A lysine juts from an alanine-rich helical stretch of the target, a monooxygenase from Paracoccus. Beside it runs a beta strand, and together they form the site for a nanobody. All structures and binding outcomes here are computed, not measured in an experiment.

Target sequence: MQLIVRYTHADPATFRTAFDADAEDRGRNGLTLLQLWREDDGHSWALFQVGNPKAARDYLKGAAAVFAAQAGVTATDAHFVETV

Starting nanobody: QVQLQESGGGLVQAGGSLRLSCAASGRTSGIQAMGWFRQAPGKEREFVAAVIWSSGSTYNADSVKGRFTISRDNAKNTVSLQMNSLKPEDTAVYYCAAISFDEGTLKLKTYWGQGTQVTVSS

Computed backbone of the complex, before any changes:
């Protein structure tokens, strides 16, 4: 199971700094980064391996708001996906 | 939808104080955090302070740490920003923000108030 997230952000450098700093917090919630992409100056995409689906949902519900404030993220769109 | 109504801006001398308020209405059950951003002329909107709804934890930008205090009233879906020791560089439009999360769609979205002007004269 993987998680794909699209981030809408105000500033790509601020986003990247906060995103890298959040890695340990994500890891505690079973999210391992597989890929990070830049779509444009206002949008980025991340693909995560999901080790614990409950912890991942709890992270999205709670701790991601702290991350969003620090990263200048104004919207996220997250999808759990499976390999077919 | 979440609607935000700001109040409390104005003109103040350097060293003075102001208190901003913001009330959230509409579909407020998904709110995870509320806070304040500001934008000075010719500059990007910057984070000022936030409070996390579930824990009550607060976060401040370094530029306002020790001078600004964010507080909440959960019963009224209201946040306040107490701004002390104001400096001319605090002059900006201050925007209330609410970060909402929808568990069903896994979408996080920020809602913005209309902004309130704070002007700090030297």
């Amino acid at each position: 199971m993987q998680l794909i997230v699209r981030y809408t952000h105000a500033d790509p450098a601020t986003f990247r700094t906060a995103f890298d700093a959040d890695a340990e917090d994500r890891g505690r919630n079973g999210l391992t980064l597989l890929q990070l992409w830049r779509e444009d100056d206002g949008h980025s995409w991340a693909l995560f391996q999901v080790g614990n689906p409950k912890a991942a949902r709890d992270y999205l519900k709670g701790a991601a708001a702290v991350f969003a404030a620090q990263a200048g993220v104004t919207a996220t769109d997250a999808h759990f996906v499976e390999t077919v | 939808q979440v609607q935000l109504q700001e109040s409390g801006g104005g003109l103040v001398q350097a060293g003075g104080s102001l208190r901003l308020s913001c009330a959230a209405s509409g579909r407020t059950s998904g709110i995870q955090a509320m806070g304040w951003f500001r934008q000075a002329p010719g500059k990007e909107r910057e984070f000022v302070a936030a409070v996390i709804w579930s824990s009550g934890s607060t976060y401040n930008a370094d530029s306002v740490k020790g001078r600004f205090t964010i507080s909440r009233d959960n019963a009224k879906n209201t946040v306040s920003l107490q701004m002390n020791s104001l400096k001319p560089e605090d002059t900006a439009v201050y925007y209330c923000a609410a970060i909402s999360f929808d568990e069903g769609t896994l979408k996080l979205k920020t809602y913005w108030g209309q902004g309130t002007q704070v002007t700090v004269s030297s």

Numbering runs sequentially along each chain, not by an antibody scheme. At the start, the binder's CDR3 pairs with the strand, with Leu106, Leu108 and Thr110 making backbone hydrogen bonds to target Ala78, Thr76 and Thr74. Binder Lys107 forms a salt bridge with target Asp77. On the helical side, binder Phe101 and Glu103 meet target Lys61, while binder Ile52 and Tyr59 rest on target Val66.

Each round changes the template, the best design so far, and is compared with it.

## Round 1

The Q32W, L108I mutant is predicted to bind less avidly than the template. No reliable pose emerges. Binder Gln32 only grazed target Lys61 and Ala65, so tryptophan may be too bulky there. Isoleucine branches close to the backbone and could disturb how Leu108 sat on target Ala75 and Thr76.

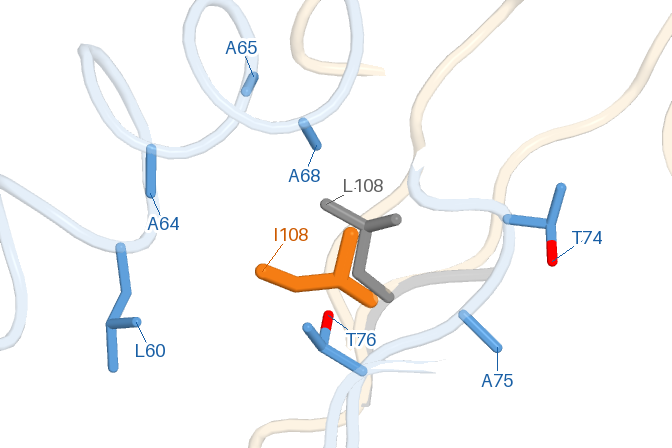
L108I near target Ala75 and Thr76, with the old side chain gray, the new one orange and target residues blue. Each close-up shows one of several predicted models, with close polar atoms joined by dashes; the text counts only contacts that most of the models share.

## Round 2

The computed outcome of L106A with T110V is a loss of binding. The complex is too uncertain to read. Alanine removes most of the side chain that covered target Ala78 and Phe80, and valine lacks the hydroxyl that bonded to the backbone of target Thr74. Either could loosen the strand pairing.

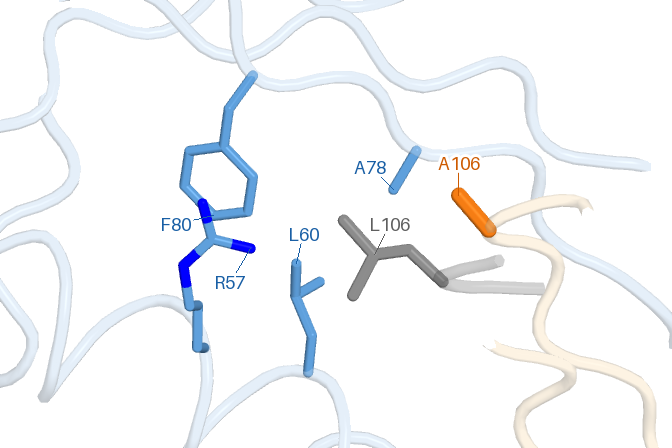
L106A beside target Ala78 and Phe80.

## Round 3

The Y59A, T105I, L106K, L108P variant, modelled with the target, is seemingly a weaker binder. It finds no dependable placement. Proline has no backbone NH to offer target Thr76, lysine brings charge to target Phe80, and alanine removes the ring from target Val66. Binder Thr105 had hardly any contact to lose.

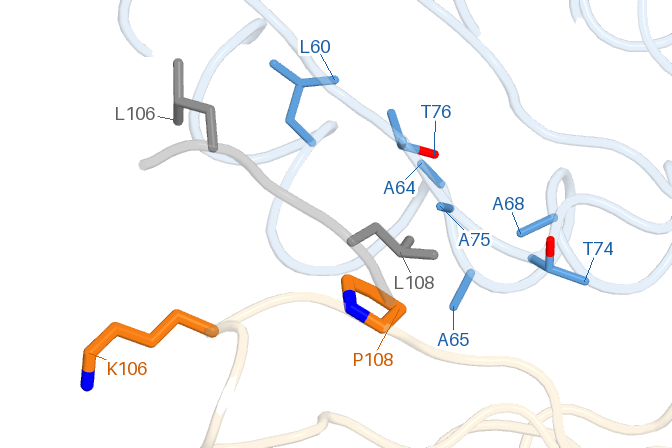
L108P and L106K near target Leu60, Ala75 and Thr76.

## Round 4

In predicted binding, the Y59S, F101D, L108P variant is impaired. Its pose is unresolved. Aspartate might seem a partner for target Lys61, but it replaces a ring that covered both that lysine and Leu60. Serine also removes the ring on target Val66, and proline again threatens the pairing.

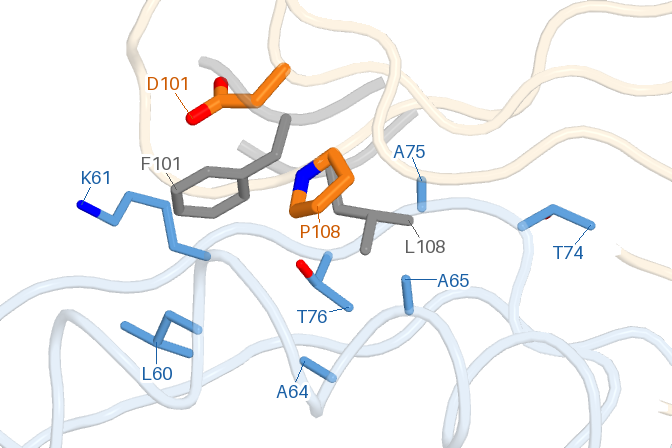
L108P and F101D laid onto the template's pose, near target Leu60, Lys61 and Thr76.

## Round 5

If we introduce F101Q and E103W, we expect looser binding. No convincing complex forms. Both changes bear on target Lys61: glutamine gives up the aromatic face against its aliphatic stem, and tryptophan gives up the salt bridge to its tip.

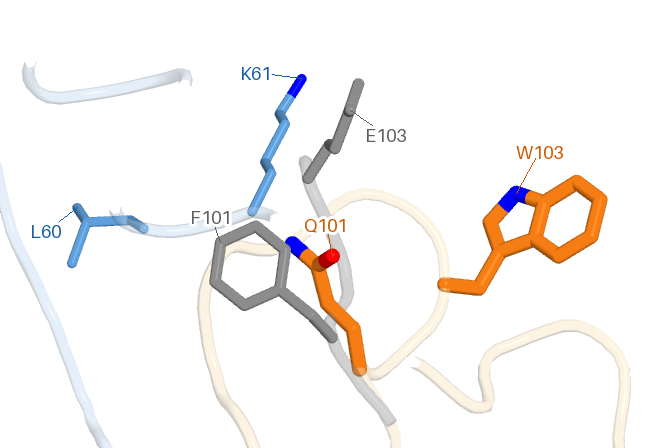
F101Q and E103W beside target Leu60 and Lys61.

## Round 6

The F101M, L106E, L108I mutant should bind less avidly, according to the prediction. Its position on the target is uncertain. Methionine and isoleucine stay hydrophobic but change shape, while glutamate puts a charge where leucine lay on target Ala78 and Phe80, plausibly the harshest mismatch.

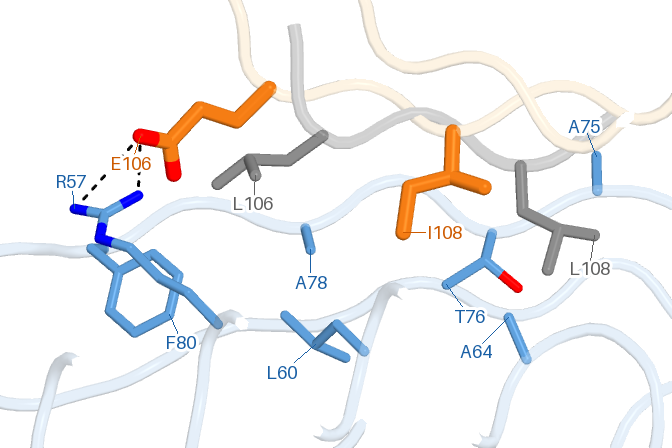
L108I and L106E near target Thr76, Ala78 and Phe80.

## Round 7

A33D, E103M, L106P and L108I together give a predicted loss of binding. There is no trustworthy pose. Proline at 106 cannot donate a backbone hydrogen bond toward target Ala78, methionine cannot ion-pair with target Lys61, and aspartate brings charge close to nonpolar target Ala65. Isoleucine at 108 again cannot be judged separately.

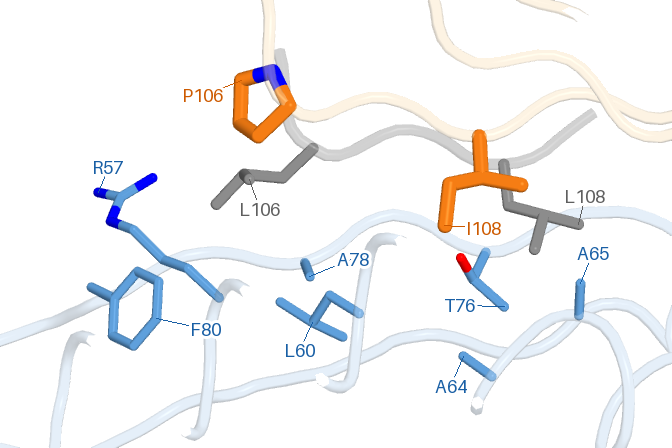
L108I and L106P laid onto the template's pose, near target Thr76, Ala78 and Phe80.

## Round 8

Modelled in complex, the Y59N, L108P, K109F variant appears to bind more weakly. The docking is unsettled. Binder Lys109 only brushed target Thr74 and Ala75, so likelier causes are proline interrupting the pairing with target Thr76, or asparagine replacing the ring on target Val66.

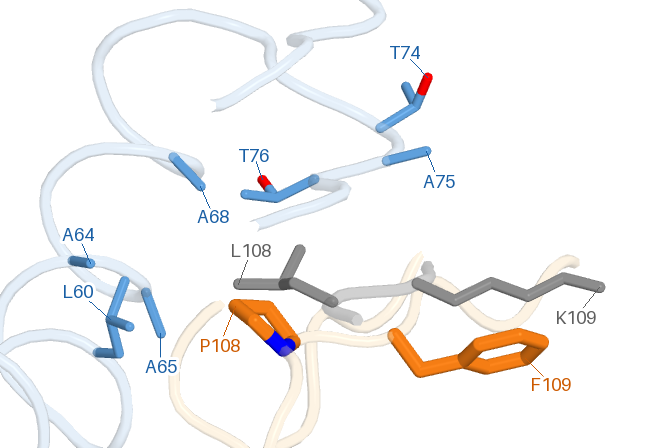
L108P and K109F near target Thr74, Ala75 and Thr76.

## Round 9

Predicted binding of the A33L, F101Y, L106E variant is impaired. No pose is firm enough to interpret. Glutamate again faces the hydrophobic patch at target Phe80, though leucine could also crowd target Ala65, and tyrosine adds a hydroxyl near target Leu60. The starting design remains the template.

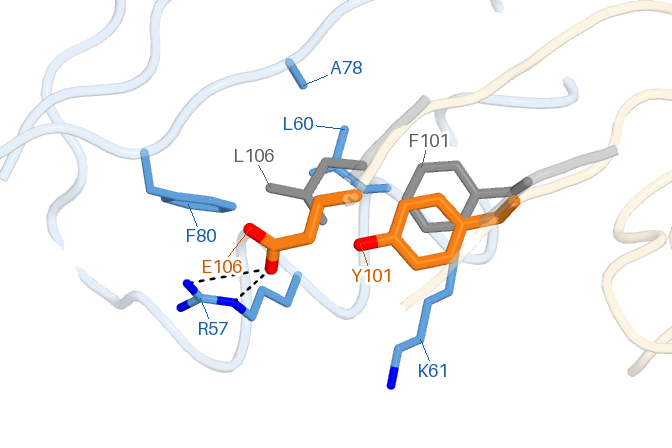
L106E and F101Y near target Leu60, Lys61, Ala78 and Phe80.

## Round 10

With I31T, A33V, Y59F and L108R, we expect tighter binding. Binder Arg108 keeps the backbone pairing with target Thr76, but now lies along target Ala64 and Ala65 and hydrogen-bonds to the backbone of Leu60. Its length and polar tip seem to let one residue hold both strand and helix.

Binder Val33 packs on target Ala65, which alanine only skimmed, and binder Phe59 touches target Ala69 and Gln70 as well as Val66. Thr31 makes no lasting contact. Elsewhere, binder Gln32 bonds to the backbone of target Lys61 and binder Phe47 meets target Gln70, while Thr110 loses its side-chain bond to target Thr74. No single change can be credited, and all four enter the template.

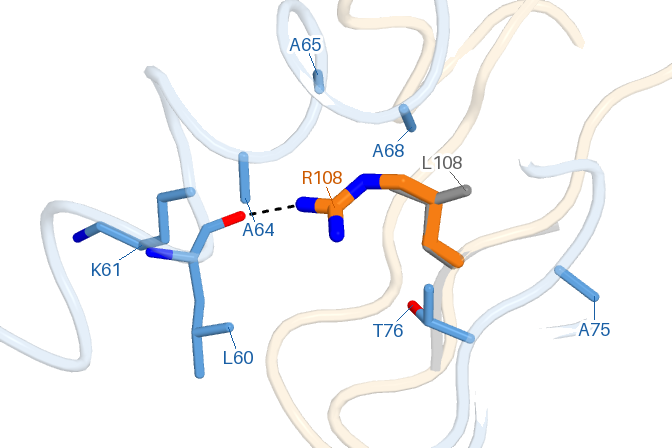
L108R among target Leu60, Ala64, Ala65 and Thr76.

## Round 11

The I52S, F101W, K109E mutant is predicted to bind far more avidly. Binder Trp101 covers target Leu60 and Lys61 as phenylalanine did, presumably more fully with its larger ring. Ser52 lets go of target Val66, which binder Val33 now reaches, and binder Ile99 settles on target Ala65. Glu109 remains peripheral, and Gln32 loses its backbone bond to target Lys61.

A smaller residue at 52 may let the helix seat differently, but the effects are not separated. All three changes are carried forward.

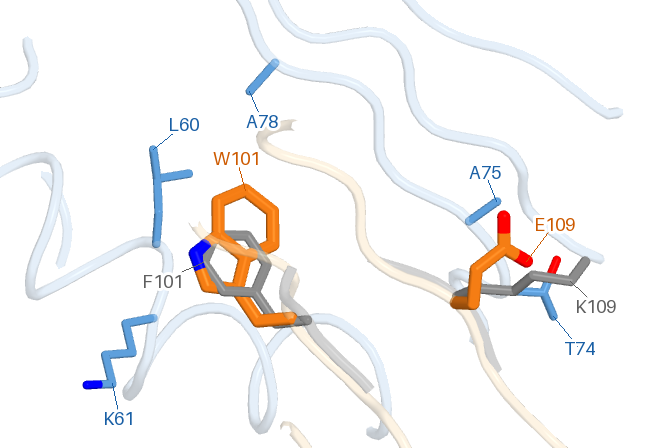
F101W and K109E near target Leu60, Lys61, Thr74 and Ala75.

## Round 12

The modelled outcome of F59Y with T105I is a loss of binding. Either ring at binder position 59 packs on target Val66, and either residue at 105 scarcely reaches target Ala78, so their own contacts do not explain it. Elsewhere, Gln32 regains its backbone bond, but binder Ile99 leaves target Ala65 and Ala68, and Arg108 stops packing on target Thr76.

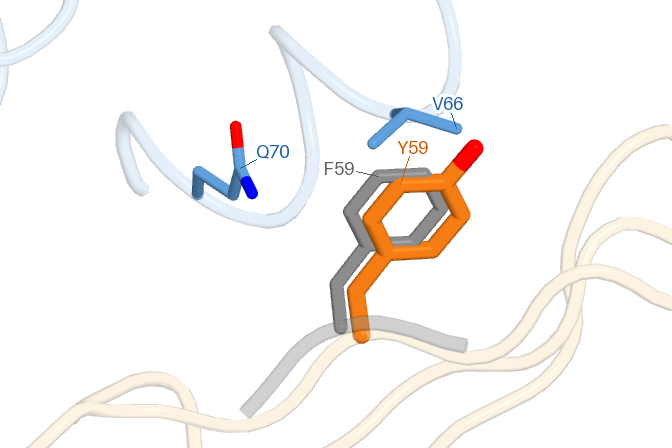
F59Y beside target Val66 and Gln70.

## Round 13

The Q32R, W101Y variant looks like a much weaker binder in the model. It has no credible pose. Both positions packed on target Lys61. Arginine now brings a like charge, and tyrosine offers a smaller ring, so repulsion and reduced cover are both plausible.

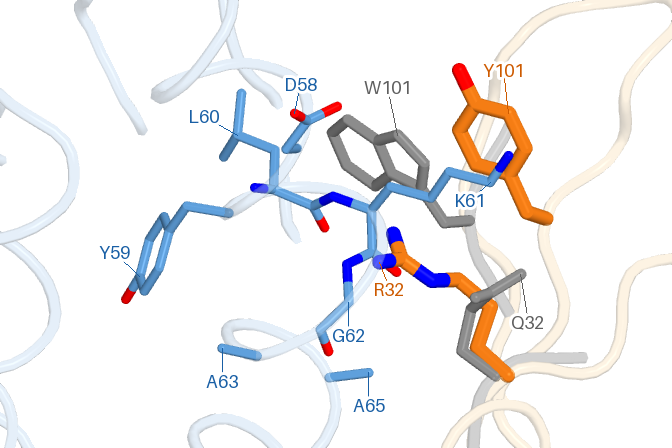
W101Y and Q32R laid onto the template's pose, around target Leu60, Lys61 and Ala65.

## Round 14

Computed binding of the V33I, W101F variant is severely impaired. Binder Ile33 still touches target Ala65 and Val66, and Phe101 still touches target Leu60 and Lys61. Yet the same Ile99 and Arg108 packing disappears as in round 12, despite regained backbone-directed bonds from Gln32 and Thr110. Extra bulk at 33 may hold the helix away, or the smaller ring may cover too little.

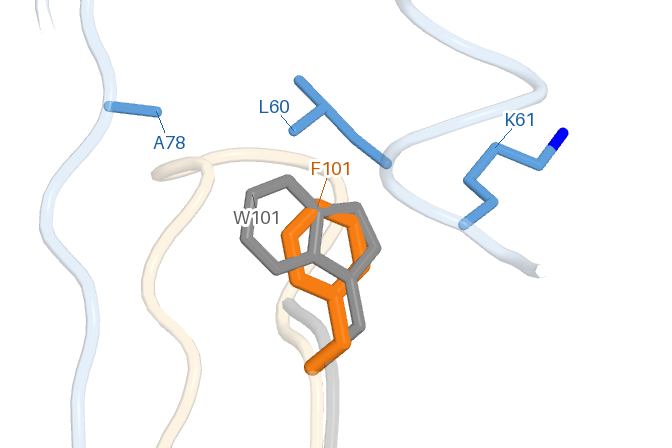
W101F beside target Leu60 and Lys61.

## Round 15

If we introduce S52P, R108T and T110S, the prediction is much looser binding. The pose shifts. Binder Thr108 still bonds to target Thr76 but is too short to reach the helix. Ser110 bonds to target Thr74 through its side chain, losing the backbone pairing and packing. Pro52 gains contact with target Ala65, Val66 and Ala69, while binder Val33 slides from Val66 to Ala69. The new contacts apparently cannot compensate.

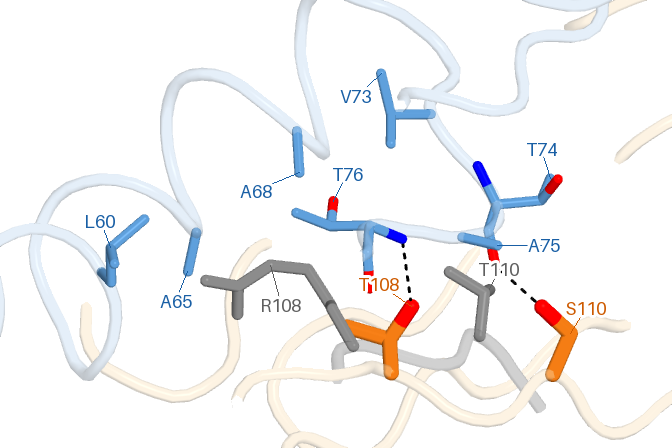
R108T and T110S near target Leu60, Ala65, Thr74 and Thr76.

## Round 16

The Q32E, W101M, R108L, T110F mutant is expected to bind far less avidly. No pose can be trusted. Methionine removes the broad ring from target Leu60, leucine cannot reproduce arginine's bond to that residue's backbone, and phenylalanine may crowd target Thr74. Any effect of glutamate beside target Lys61 is masked.

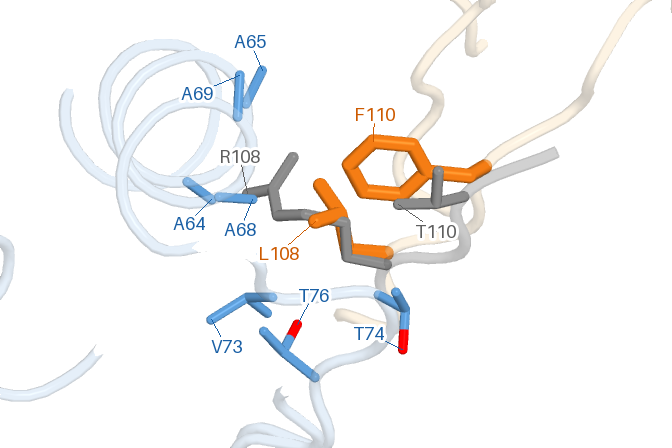
R108L and T110F near target Ala64, Ala65, Thr74 and Thr76.

## Round 17

The predicted outcome of Q32E with F59Y is a gain in binding. Binder Glu32 keeps glutamine's packing on target Lys61 and adds a salt bridge, while binder Glu103 stops packing there. Binder Tyr59 rests on target Val66 just as phenylalanine did. The charge pair is the likelier cause, although it is not tested alone. Both changes join the template.

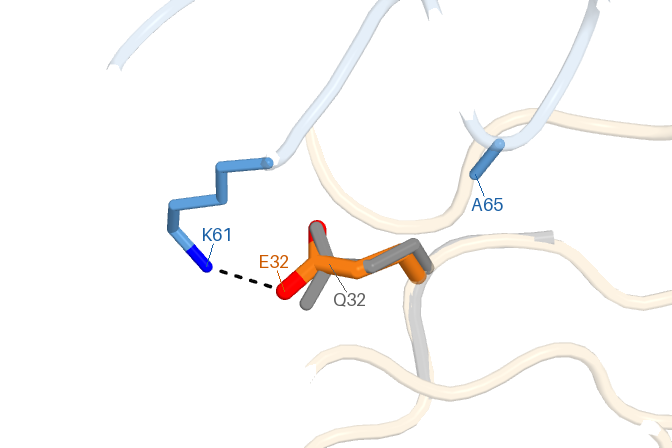
Q32E beside target Lys61 and Ala65.

## Round 18

The E32D, R108L, E109P variant, as modelled, seems a far weaker binder. Asp32 keeps the charge but loses steady contact with target Lys61, probably because it is one carbon shorter. Leu108 retains the packing and strand pairing, but not the bond to the backbone of target Leu60. Pro109 stays marginal, though it may constrain the loop, and binder Leu106 comes off target Phe80.

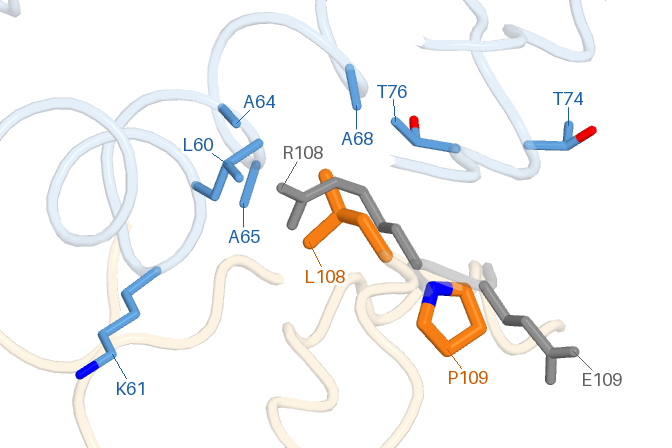
R108L and E109P near target Leu60, Ala64, Thr74 and Thr76.

## The resulting design

The best design is that of round 17, with a confidently modelled interface and far stronger predicted binding than the start. It carries I31T, Q32E, A33V, I52S, F101W, L108R and K109E, with position 59 back to tyrosine.

Final nanobody: QVQLQESGGGLVQAGGSLRLSCAASGRTSGTEVMGWFRQAPGKEREFVAAVSWSSGSTYNADSVKGRFTISRDNAKNTVSLQMNSLKPEDTAVYYCAAISWDEGTLKRETYWGQGTQVTVSS

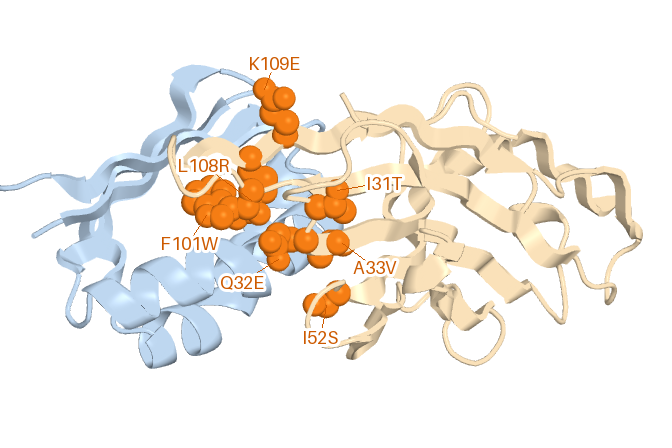
The whole final complex, with the target pale blue, the binder pale orange and side chains that differ from the start as orange spheres.

## What the target wants

The predictions favor a CDR3 that pairs with the target's strand while gripping its helix. Along the strand, they favor binder Leu106 on target Ala78 and Phe80, Lys107 opposite Asp77, and Thr110 on Thr74. Position 108 suits arginine, which pairs with target Thr76 and reaches the backbone of Leu60.

Around target Lys61, they favor a broad aromatic at binder 101, best seen with tryptophan, and an acid with glutamate's reach at 32. Target Ala65, Val66, Ala68 and Ala69 take nonpolar cover from binder Val33, Ile99, a ring at 59, and framework Phe37 and Phe47, with a small serine at 52.

Since changes always come in groups, the cautions are inferences. The predictions argue against proline in the pairing segment, charge or truncation at 106, shorter residues in place of Arg108 or Trp101, extra bulk at 33, and positive charge at 32.